A tryptophan is the lone aromatic residue at this site on the target, D-alanine aminotransferase from Nitrospiraceae. Around it lie strands, loops and a leucine-rich helix. The binder is a three-helix miniprotein of 64 residues. Every structure and every shift in binding described here is computed, not measured.

Target sequence: MLDIGYLNGRFSPLEEIKISPDDRGFLFGDGVYEVIRTYHGVPAFWCEHFARLGRSAREIQLIFSLEQTDFHRLLITGIQQSGYQEGKIYIQVTRGVAPREHFFPQNGDPTVFMSFRKMSALPTEVCQKGVSVITLPDNRWGRCDIKSLNLLPNVLAKQKAREAKAFEGIFVKDGWVTEGATSNIFSVKDGVIRTPERNHLVLAGVTQQQVVTLAQAKGWEVQFGPISLLELLQSDEVFLVGTTIEVLPVIQVNGSPILEGKPGPISTALQQKFSSYVSGLTLSETL

Starting binder: MISEEEAKKIIIEMLQIMVERGDFGSEFSKAFYELVRNHKKNGKSEKELLQALLELIADHIRNN

Predicted complex (target, then binder):
């Protein structure tokens, strides 16, 4: 087993991958990305991730040639070469190598990069006990619906969360919750599940949608709409979702316990349902 | 007398200021979060919570 890289048509050991210093992803953050988690060798929700990669690229007028079936074949090949049953696939498409000019290159070829790495699940204790979060000002750019390489605010937010001994930083804009630095957020109040409205400040999460579907299948009400920080603090439950964290209960915000300061029944049930769902994935079901 | 909607707006704006300052541990912030956390346990309505938070904010402004 070893980390595998893919760069523009070639697979190799990841450590052998070389990116040009003139790649616009490096010079400008001129690109988009996706992350796919592998469960027992199966790339979870890869269709939805591919669709979002395409949407993000279109929003920045980045044209690259990669058919859905070819994308899937690349994922399977990289997983097999790596030998990882539990893994994480990072996919990045940049506008490619060109002279340093802010406007688009006339004849540039996009760079398509993938990495295939081992991924361990979160410690069972963390999943069972839940996590703490802090709130931070949302000072990201106005197109957070694009999964772009412009992640410096997210990096800074995660660093501040770490320094505060919190698992995640939750962005707040004008008193309204948007999303975590690396996650979407849900609240539960009186049996109603809420998550912030999908707009230019919130990435439409692949895991977010799967959790909404699982909740609705249980007959639970789910609403997309604005959540003030005041409403979040009054919640019965709060939980995070994301590709790498799945469903993760939040038990404290800014040092203040949510309700009794322990995972609630809706959060715990969704965590269990999601885990069961991904454990049952097969390659034919993901096609 | 201010409306419930005006009260919420003031409170939300104060929360944003606390977020921007990173203020989670001051006496004011702790009192604020304690009011929010405990209002249902203490048998307080949403209106009573909003009023208590406004009084806390007003006291904070007068003393600072």
């Amino acid at each position: 087993m070893l980390d595998i890289g893919y760069l523009n048509g070639r697979f190799s050991p990841l450590e052998e991958i070389k990116i040009s210093p003139d790649d616009r992803g490096f010079l400008f953050g001129d690109g988009v990305y996706e992350v796919i988690r592998t469960y027992h060798g199966v790339p979870a929700f890869w269709c939805e991730h591919f669709a979002r990669l395409g949407r993000s690229a279109r929003e920045i007028q980045l044209i690259f040639s990669l058919e859905q079936t070819d994308f899937h074949r690349l994922l399977i090949t990289g997983i097999q070469q790596s030998g990882y049953q539990e893994g994480k696939i990072y996919i990045q498409v940049t506008r490619g190598v060109a002279p340093r000019e802010h406007f688009f290159p006339q004849n540039g070829d996009p760079t398509v990069f993938m990495s295939f790495r081992k991924m361990s699940a979160l410690p069972t204790e963390v999943c069972q006990k839940g996590v703490s979060v802090i709130t931070l000002p949302d000072n990201r750019w106005g197109r957070c619906d694009i999964k772009s390489l412009n992640l410096l605010p997210n990096v800074l937010a995660k660093q501040k969360a770490r320094e505060a001994k919190a698992f995640e930083g939750i962005f707040v804009k004008d008193g309204w919750v948007t999303e975590g630095a690396t996650s979407n957020i849900f609240s539960v109040k009186d049996g109603v599940i809420r998550t912030p409205e999908r707009n230019h400040l919130v990435l439409a999460g692949v895991t977010q949608q799967q959790v909404v579907t699982l909740a609705q299948a249980k007959g639970w009400e789910v609403q997309f709409g604005p959540i003030s920080l005041l409403e979040l603090l009054q919640s019965d439950e709060v939980f995070l979702v994301g590709t790498t964290i799945e469903v993760l209960p939040v038990i404290q915000v800014n040092g203040s316990p949510i309700l009794e300061g322990k995972p609630g029944p809706i959060s715990t049930a969704l965590q269990q349902k999601f885990s069961s769902y991904v454990s049952g994935l097969t390659l034919s079901e993901t096609l | 007398m201010i409306s419930e909607e005006e009260a919420k707006k003031i409170i939300i704006e104060m929360l944003q200021i606390m977020v921007e300052r990173g203020d989670f541990g001051s006496e004011f912030s702790k009192a604020f979060y304690e009011l929010v956390r405990n209002h249902k346990k203490n048998g307080k309505s949403e209106k009573e919570l909003l009023q208590a938070l406004l009084e806390l904010i007003a006291d904070h402004i007068r003393n600072n």

Each round makes one or more swaps in the best design so far. Swaps always belong to the binder, and residues numbered above 64 always belong to the target.

## Round 1: R37E

In what direction, if any, would R37E move binding?

Prediction: Sharply downward. On binder helix 2, R37 rests against target P257, but with glutamate there the binder cannot be placed reliably. Repulsion from nearby target E260 is a plausible cause. R37 stays.

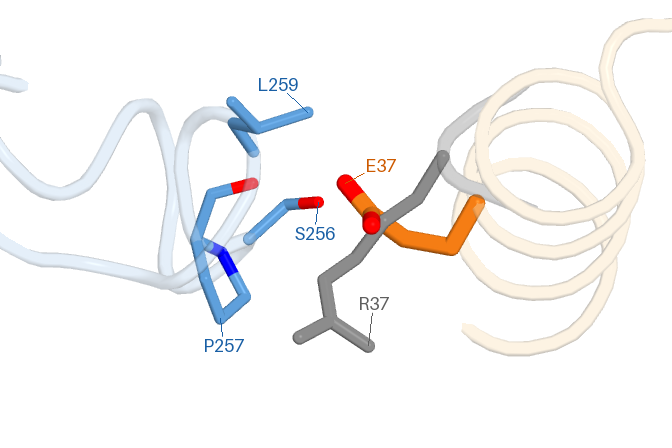
R37E overlaid on the earlier pose, with the old side chain gray, the new one orange, and target S256, P257 and L259 blue. In every panel, a dashed line is a polar contact in that particular model; some don't hold up in repeat predictions, and the text doesn't count them.

## Round 2: I12M

I12M would impair recognition of the target. True?

Prediction: Not true; recognition stays steady. Both side chains reach from helix 1 to target G175, W176 and S228, suggesting that either hydrophobic shape fits. Binder Q16 adds a hydrogen bond to the V172 backbone without evident benefit. I12 is kept.

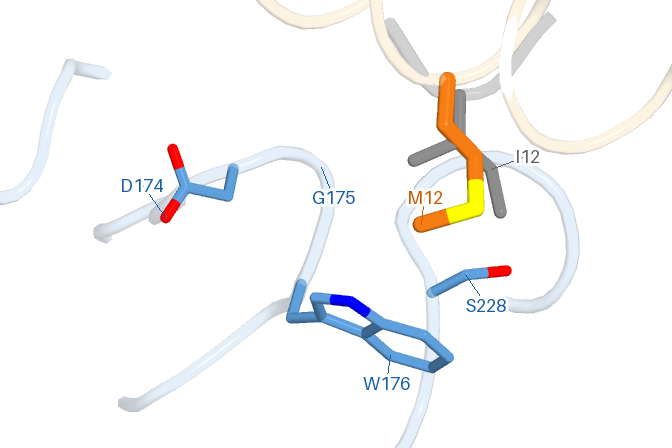
I12M beside target G175, W176 and S228.

## Round 3: V19M+E46N

Does V19M+E46N show enhanced affinity over the best design so far?

Prediction: No, greatly diminished. M19 keeps valine's contacts with target T135, L136 and P137 and adds V172. On helix 3, position 46 grazes L230 instead of Q234. Despite gains elsewhere, binder Q16 loses its hydrogen bond to D174, and Y33 its bond to N254. The longer methionine may nudge the helices out of place, though neither swap is tested alone. Both are dropped.

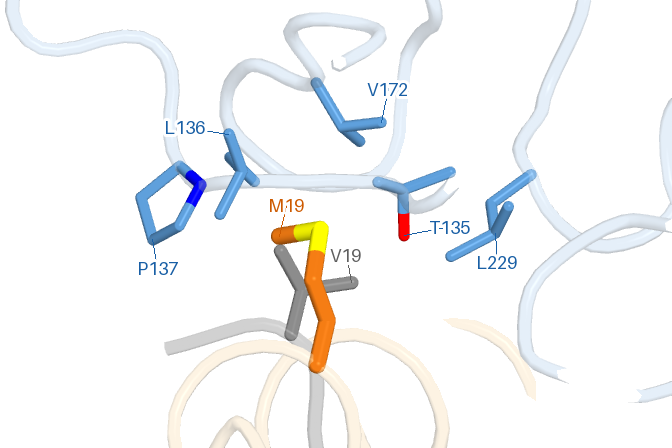
V19M beside target T135, L136, P137 and V172.

## Round 4: V36I

Does V36I strengthen binding to the target?

Prediction: Yes, it strengthens binding. On helix 2, isoleucine meets the same target residues as valine: L230, L233 and Q234. Its extra carbon probably fills the space against the leucines more snugly, burying more nonpolar surface. V36I is carried forward.

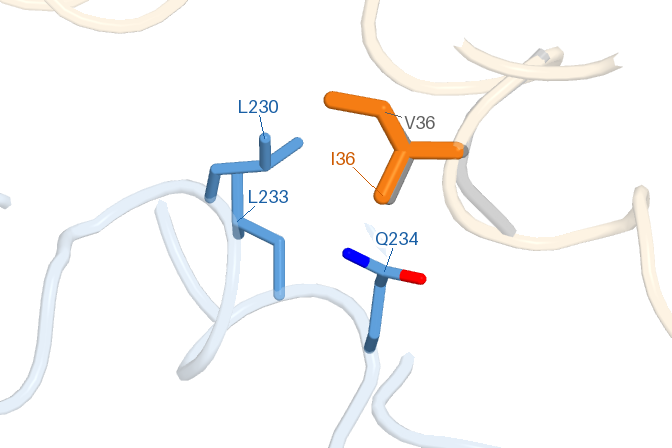
V36I beside target L230, L233 and Q234.

## Round 5: K40T+E46Q

Does the K40T+E46Q variant hold the target more tightly?

Prediction: Seemingly yes. K40, on helix 2, sits near the like charge of target K189, whereas neutral T40 leans on Q234. Position 46 only brushes Q234 before and after, and binder I36 and H39 stop packing against it. Relief of repulsion could help, as could removing the acid at 46, so credit cannot be assigned. Both swaps join V36I in the best design so far.

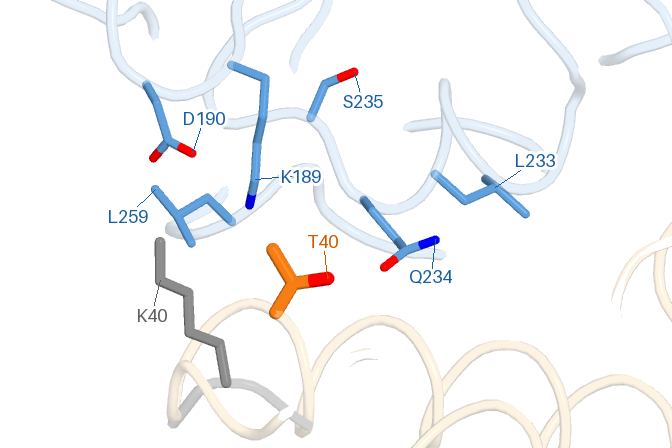
K40T beside target K189, D190 and Q234.

## Round 6: L15D

Which way, if at all, would L15D move binding?

Prediction: Far downward. L15, on helix 1, nestles among target L229, L230 and L233. With aspartate, no dependable bound arrangement emerges, probably because burying a charge among leucines strips away its water and offers no polar partner. L15 remains.

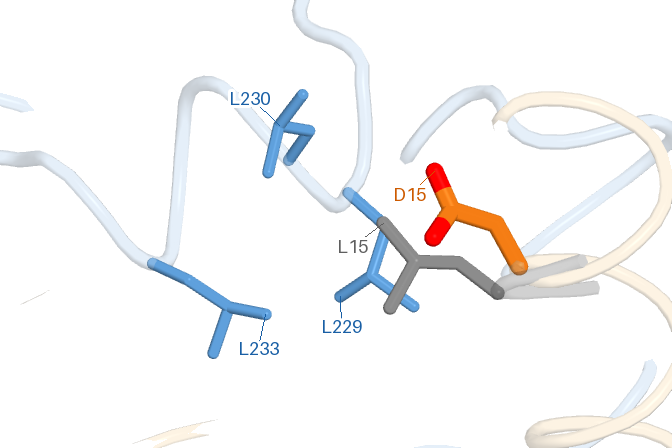
L15D beside target L229, L230 and L233.

## Round 7: R37D+T40K

R37D+T40K would impair recognition of the target. True?

Prediction: True, and severely. R37 now hydrogen-bonds to the target backbone at P257 and L259, while T40 touches Q234. Neither replacement holds a stable contact, the binder shifts, and its Y33 leaves L233 and N254. The echo of R37E casts suspicion on the acid, although the lysine may contribute. Neither is kept.

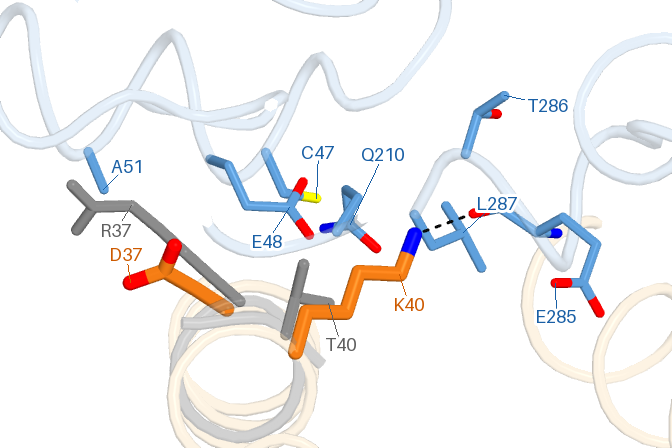
R37D+T40K with the old binder overlaid on the new pose, near target C47, E48, Q210 and E285.

## Round 8: V19T+R37H

Is affinity enhanced in the V19T+R37H variant?

Prediction: No, comparable. Threonine, similar in shape to valine, preserves the packing on target T135, L136 and P137 and adds a hydrogen bond to T135. Histidine maintains arginine's bonds to the P257 and L259 backbone. Each seems to do its predecessor's job, and the best design so far is unchanged.

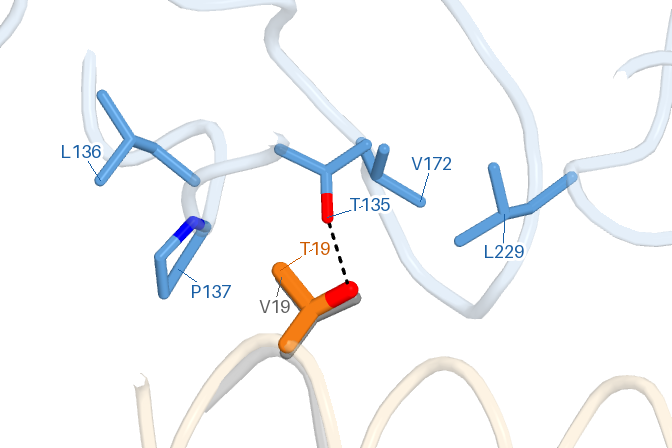
V19T beside target T135, L136 and P137.

## Round 9: R37P

Does R37P strengthen binding?

Prediction: No, binding gets much weaker. Proline still touches target P257 but cannot donate arginine's hydrogen bonds to P257 and L259. It may also distort helix 2, which would explain why binder I36 parts from L230 and T40 from Q234. The swap is discarded.

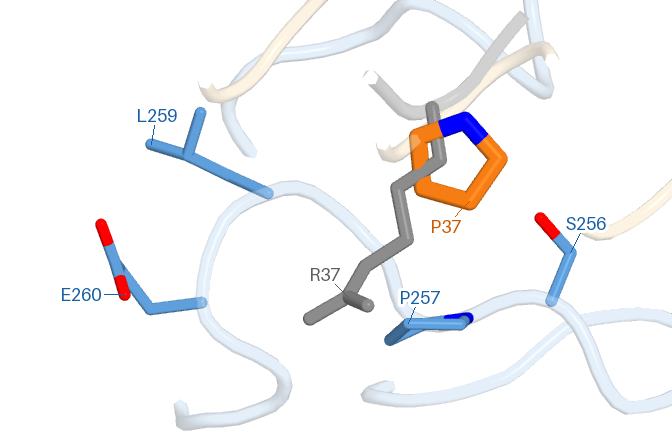
R37P beside target P257, L259 and E260.

## Round 10: L15R+I36T

Does the L15R+I36T variant hold on more tightly?

Prediction: Seemingly not; its grip loosens greatly. Binder L15 and I36 both cover target L230 and L233, with L15 also reaching L229. The variant finds no convincing placement. A charge and a hydroxyl presumably suit this oily patch poorly, though their separate costs are unknown. L15 and I36 stay.

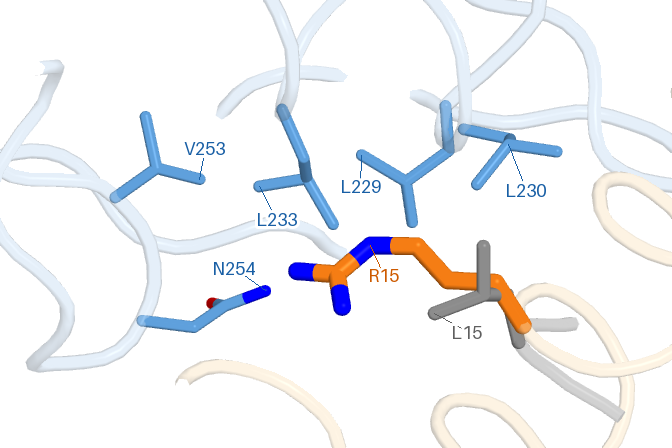
L15R overlaid on the earlier pose, near target L229, L230 and L233.

## Round 11: R37H

In what direction, if any, would R37H alone move binding?

Prediction: Neither; it stays roughly put. Histidine gives up arginine's hydrogen bond to target P257, keeps the one to the L259 backbone, and lays its ring against both residues. Since histidine is usually neutral, hydrogen bonding may matter more here than positive charge. R37 is retained.

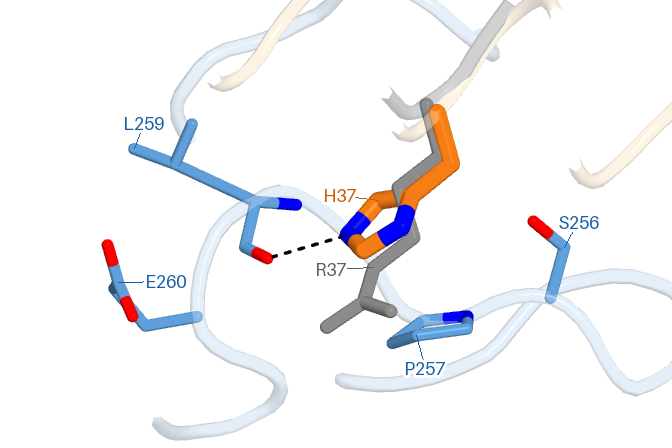
R37H beside target S256, P257 and L259.

## Round 12: Q16S+Y33L

Q16S+Y33L would impair recognition of the target. True?

Prediction: Not true; recognition holds about steady. On helix 1, Q16 hydrogen-bonds to the target backbone at D174 and G175, and serine keeps the G175 bond. On helix 2, leucine loses tyrosine's bond to N254 but still lies against L233, N254 and S256. Bulk may count for more than the hydroxyl, though new contacts, including binder I12 with W176, could mask a loss. Neither swap is adopted.

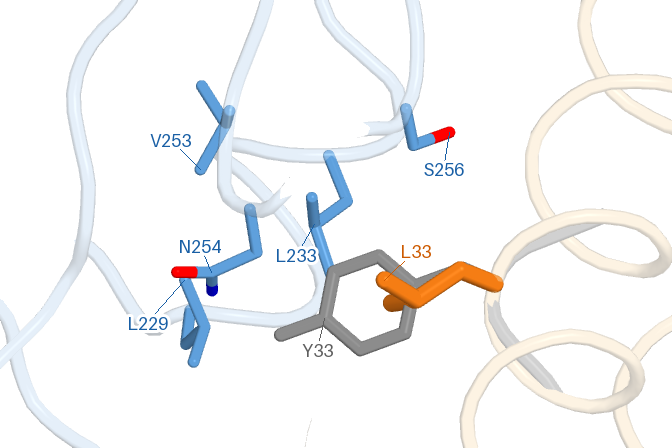
Y33L beside target L233, N254 and S256.

## Round 13: Q16R+F24S

Does Q16R+F24S show enhanced affinity over the best design so far?

Prediction: No, greatly diminished. R16 touches target D174 but forms neither of glutamine's backbone hydrogen bonds. In the binder's loop, S24 meets N254 as phenylalanine does, with far less surface to offer. The missing bonds, the missing ring or both could be responsible. The pair is dropped.

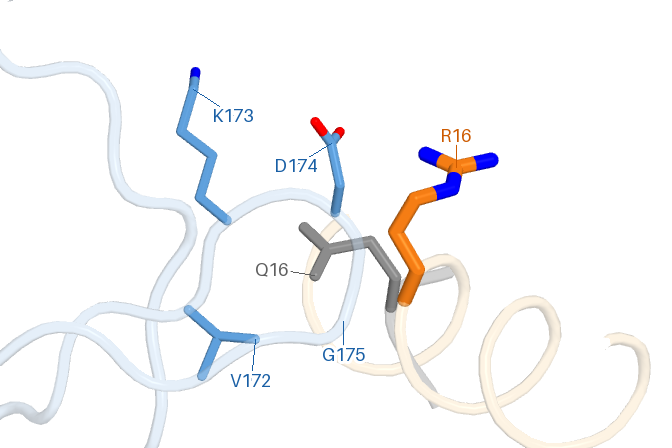
Q16R beside target V172, D174 and G175.

## Round 14: I11Q

Does I11Q strengthen binding to the target?

Prediction: No, binding gets far weaker. I11, on helix 1, presses on target L230, which glutamine hardly reaches. Binder I12 and V19 pick up contacts, while Q16 and Y33 each lose some packing. The likely cost is lost hydrophobic contact between position 11 and L230. I11 stays.

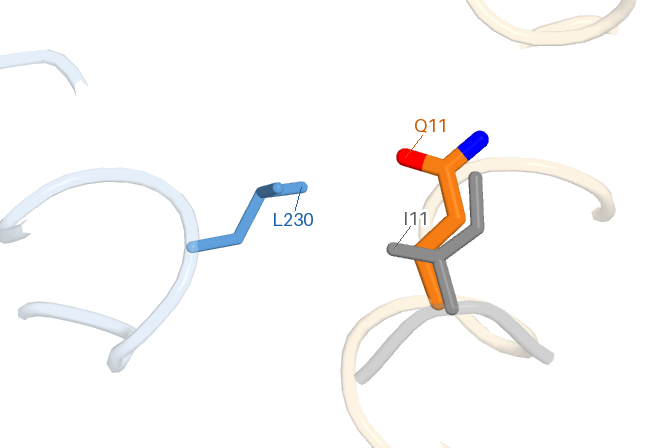
I11Q beside target L230.

## Round 15: E20D+T40K

Does the E20D+T40K variant hold the target more tightly?

Prediction: Seemingly not; its grip stays similar. On helix 1, the shorter D20 nearly loses glutamate's contact with target P137. K40 trades threonine's packing on Q234 for a place near K189 and a salt bridge to D236. That bridge, with new hydrogen bonds from binder Q16 to V172 and Q46 to Q234, may offset the repulsion. Threonine thus looks dispensable, but neither swap is taken forward.

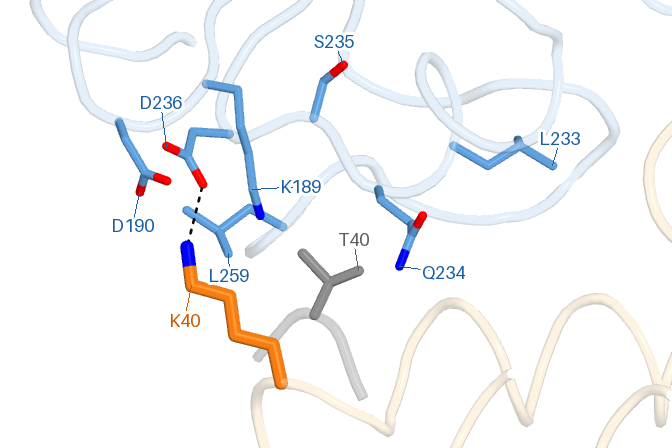
T40K beside target K189, Q234 and D236.

## Round 16: I11M+Y33S

Which way, if at all, would I11M+Y33S move binding?

Prediction: Downward. M11 keeps isoleucine's contact with target L230. S33 touches P257 but gives up tyrosine's hold on L233, N254 and S256, and binder I36 comes away from L230 and L233. Lost bulk at 33 is a reasonable explanation, though methionine may share the cost. Both are set aside.

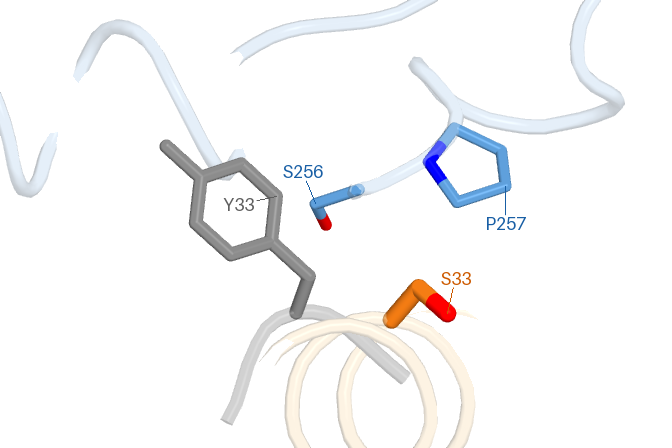
Y33S with the old binder overlaid on the new pose, near target S256 and P257.

## The resulting design

The overall best is V36I+K40T+E46Q from round 5. It is predicted to bind far better than the start, with a confidently modelled interface that also includes a salt bridge from binder K41 to target E260.

Final binder: MISEEEAKKIIIEMLQIMVERGDFGSEFSKAFYELIRNHTKNGKSQKELLQALLELIADHIRNN

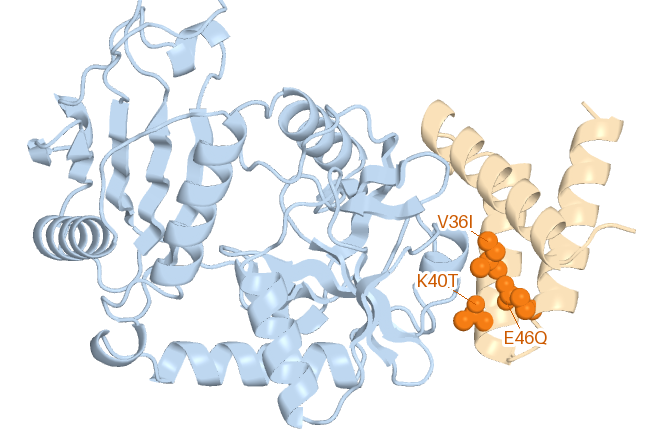
The final complex, with the target pale blue, the binder pale orange, and the V36I, K40T and E46Q side chains as orange spheres.

## What this target wants

The predictions favor hydrophobic side chains at binder positions 11, 15 and 36 covering target L229, L230 and L233, with isoleucine preferred over valine at 36. Around that core, they accept isoleucine or methionine at 12 and lean toward something compact at 19 and bulky at 33.

At the edges, they favor hydrogen bonds to the target's backbone: glutamine or serine at 16 for the D174–G175 loop, and arginine or histidine at 37 for P257 and L259. Neutral T40 and Q46 help together, although lysine at 40 can be accommodated.

The predictions argue against charged or polar side chains on the leucine patch, and against acids or proline at 37. Methionine at 19, arginine at 16 and serine at 24 or 33 also look risky, though that evidence comes only from paired swaps.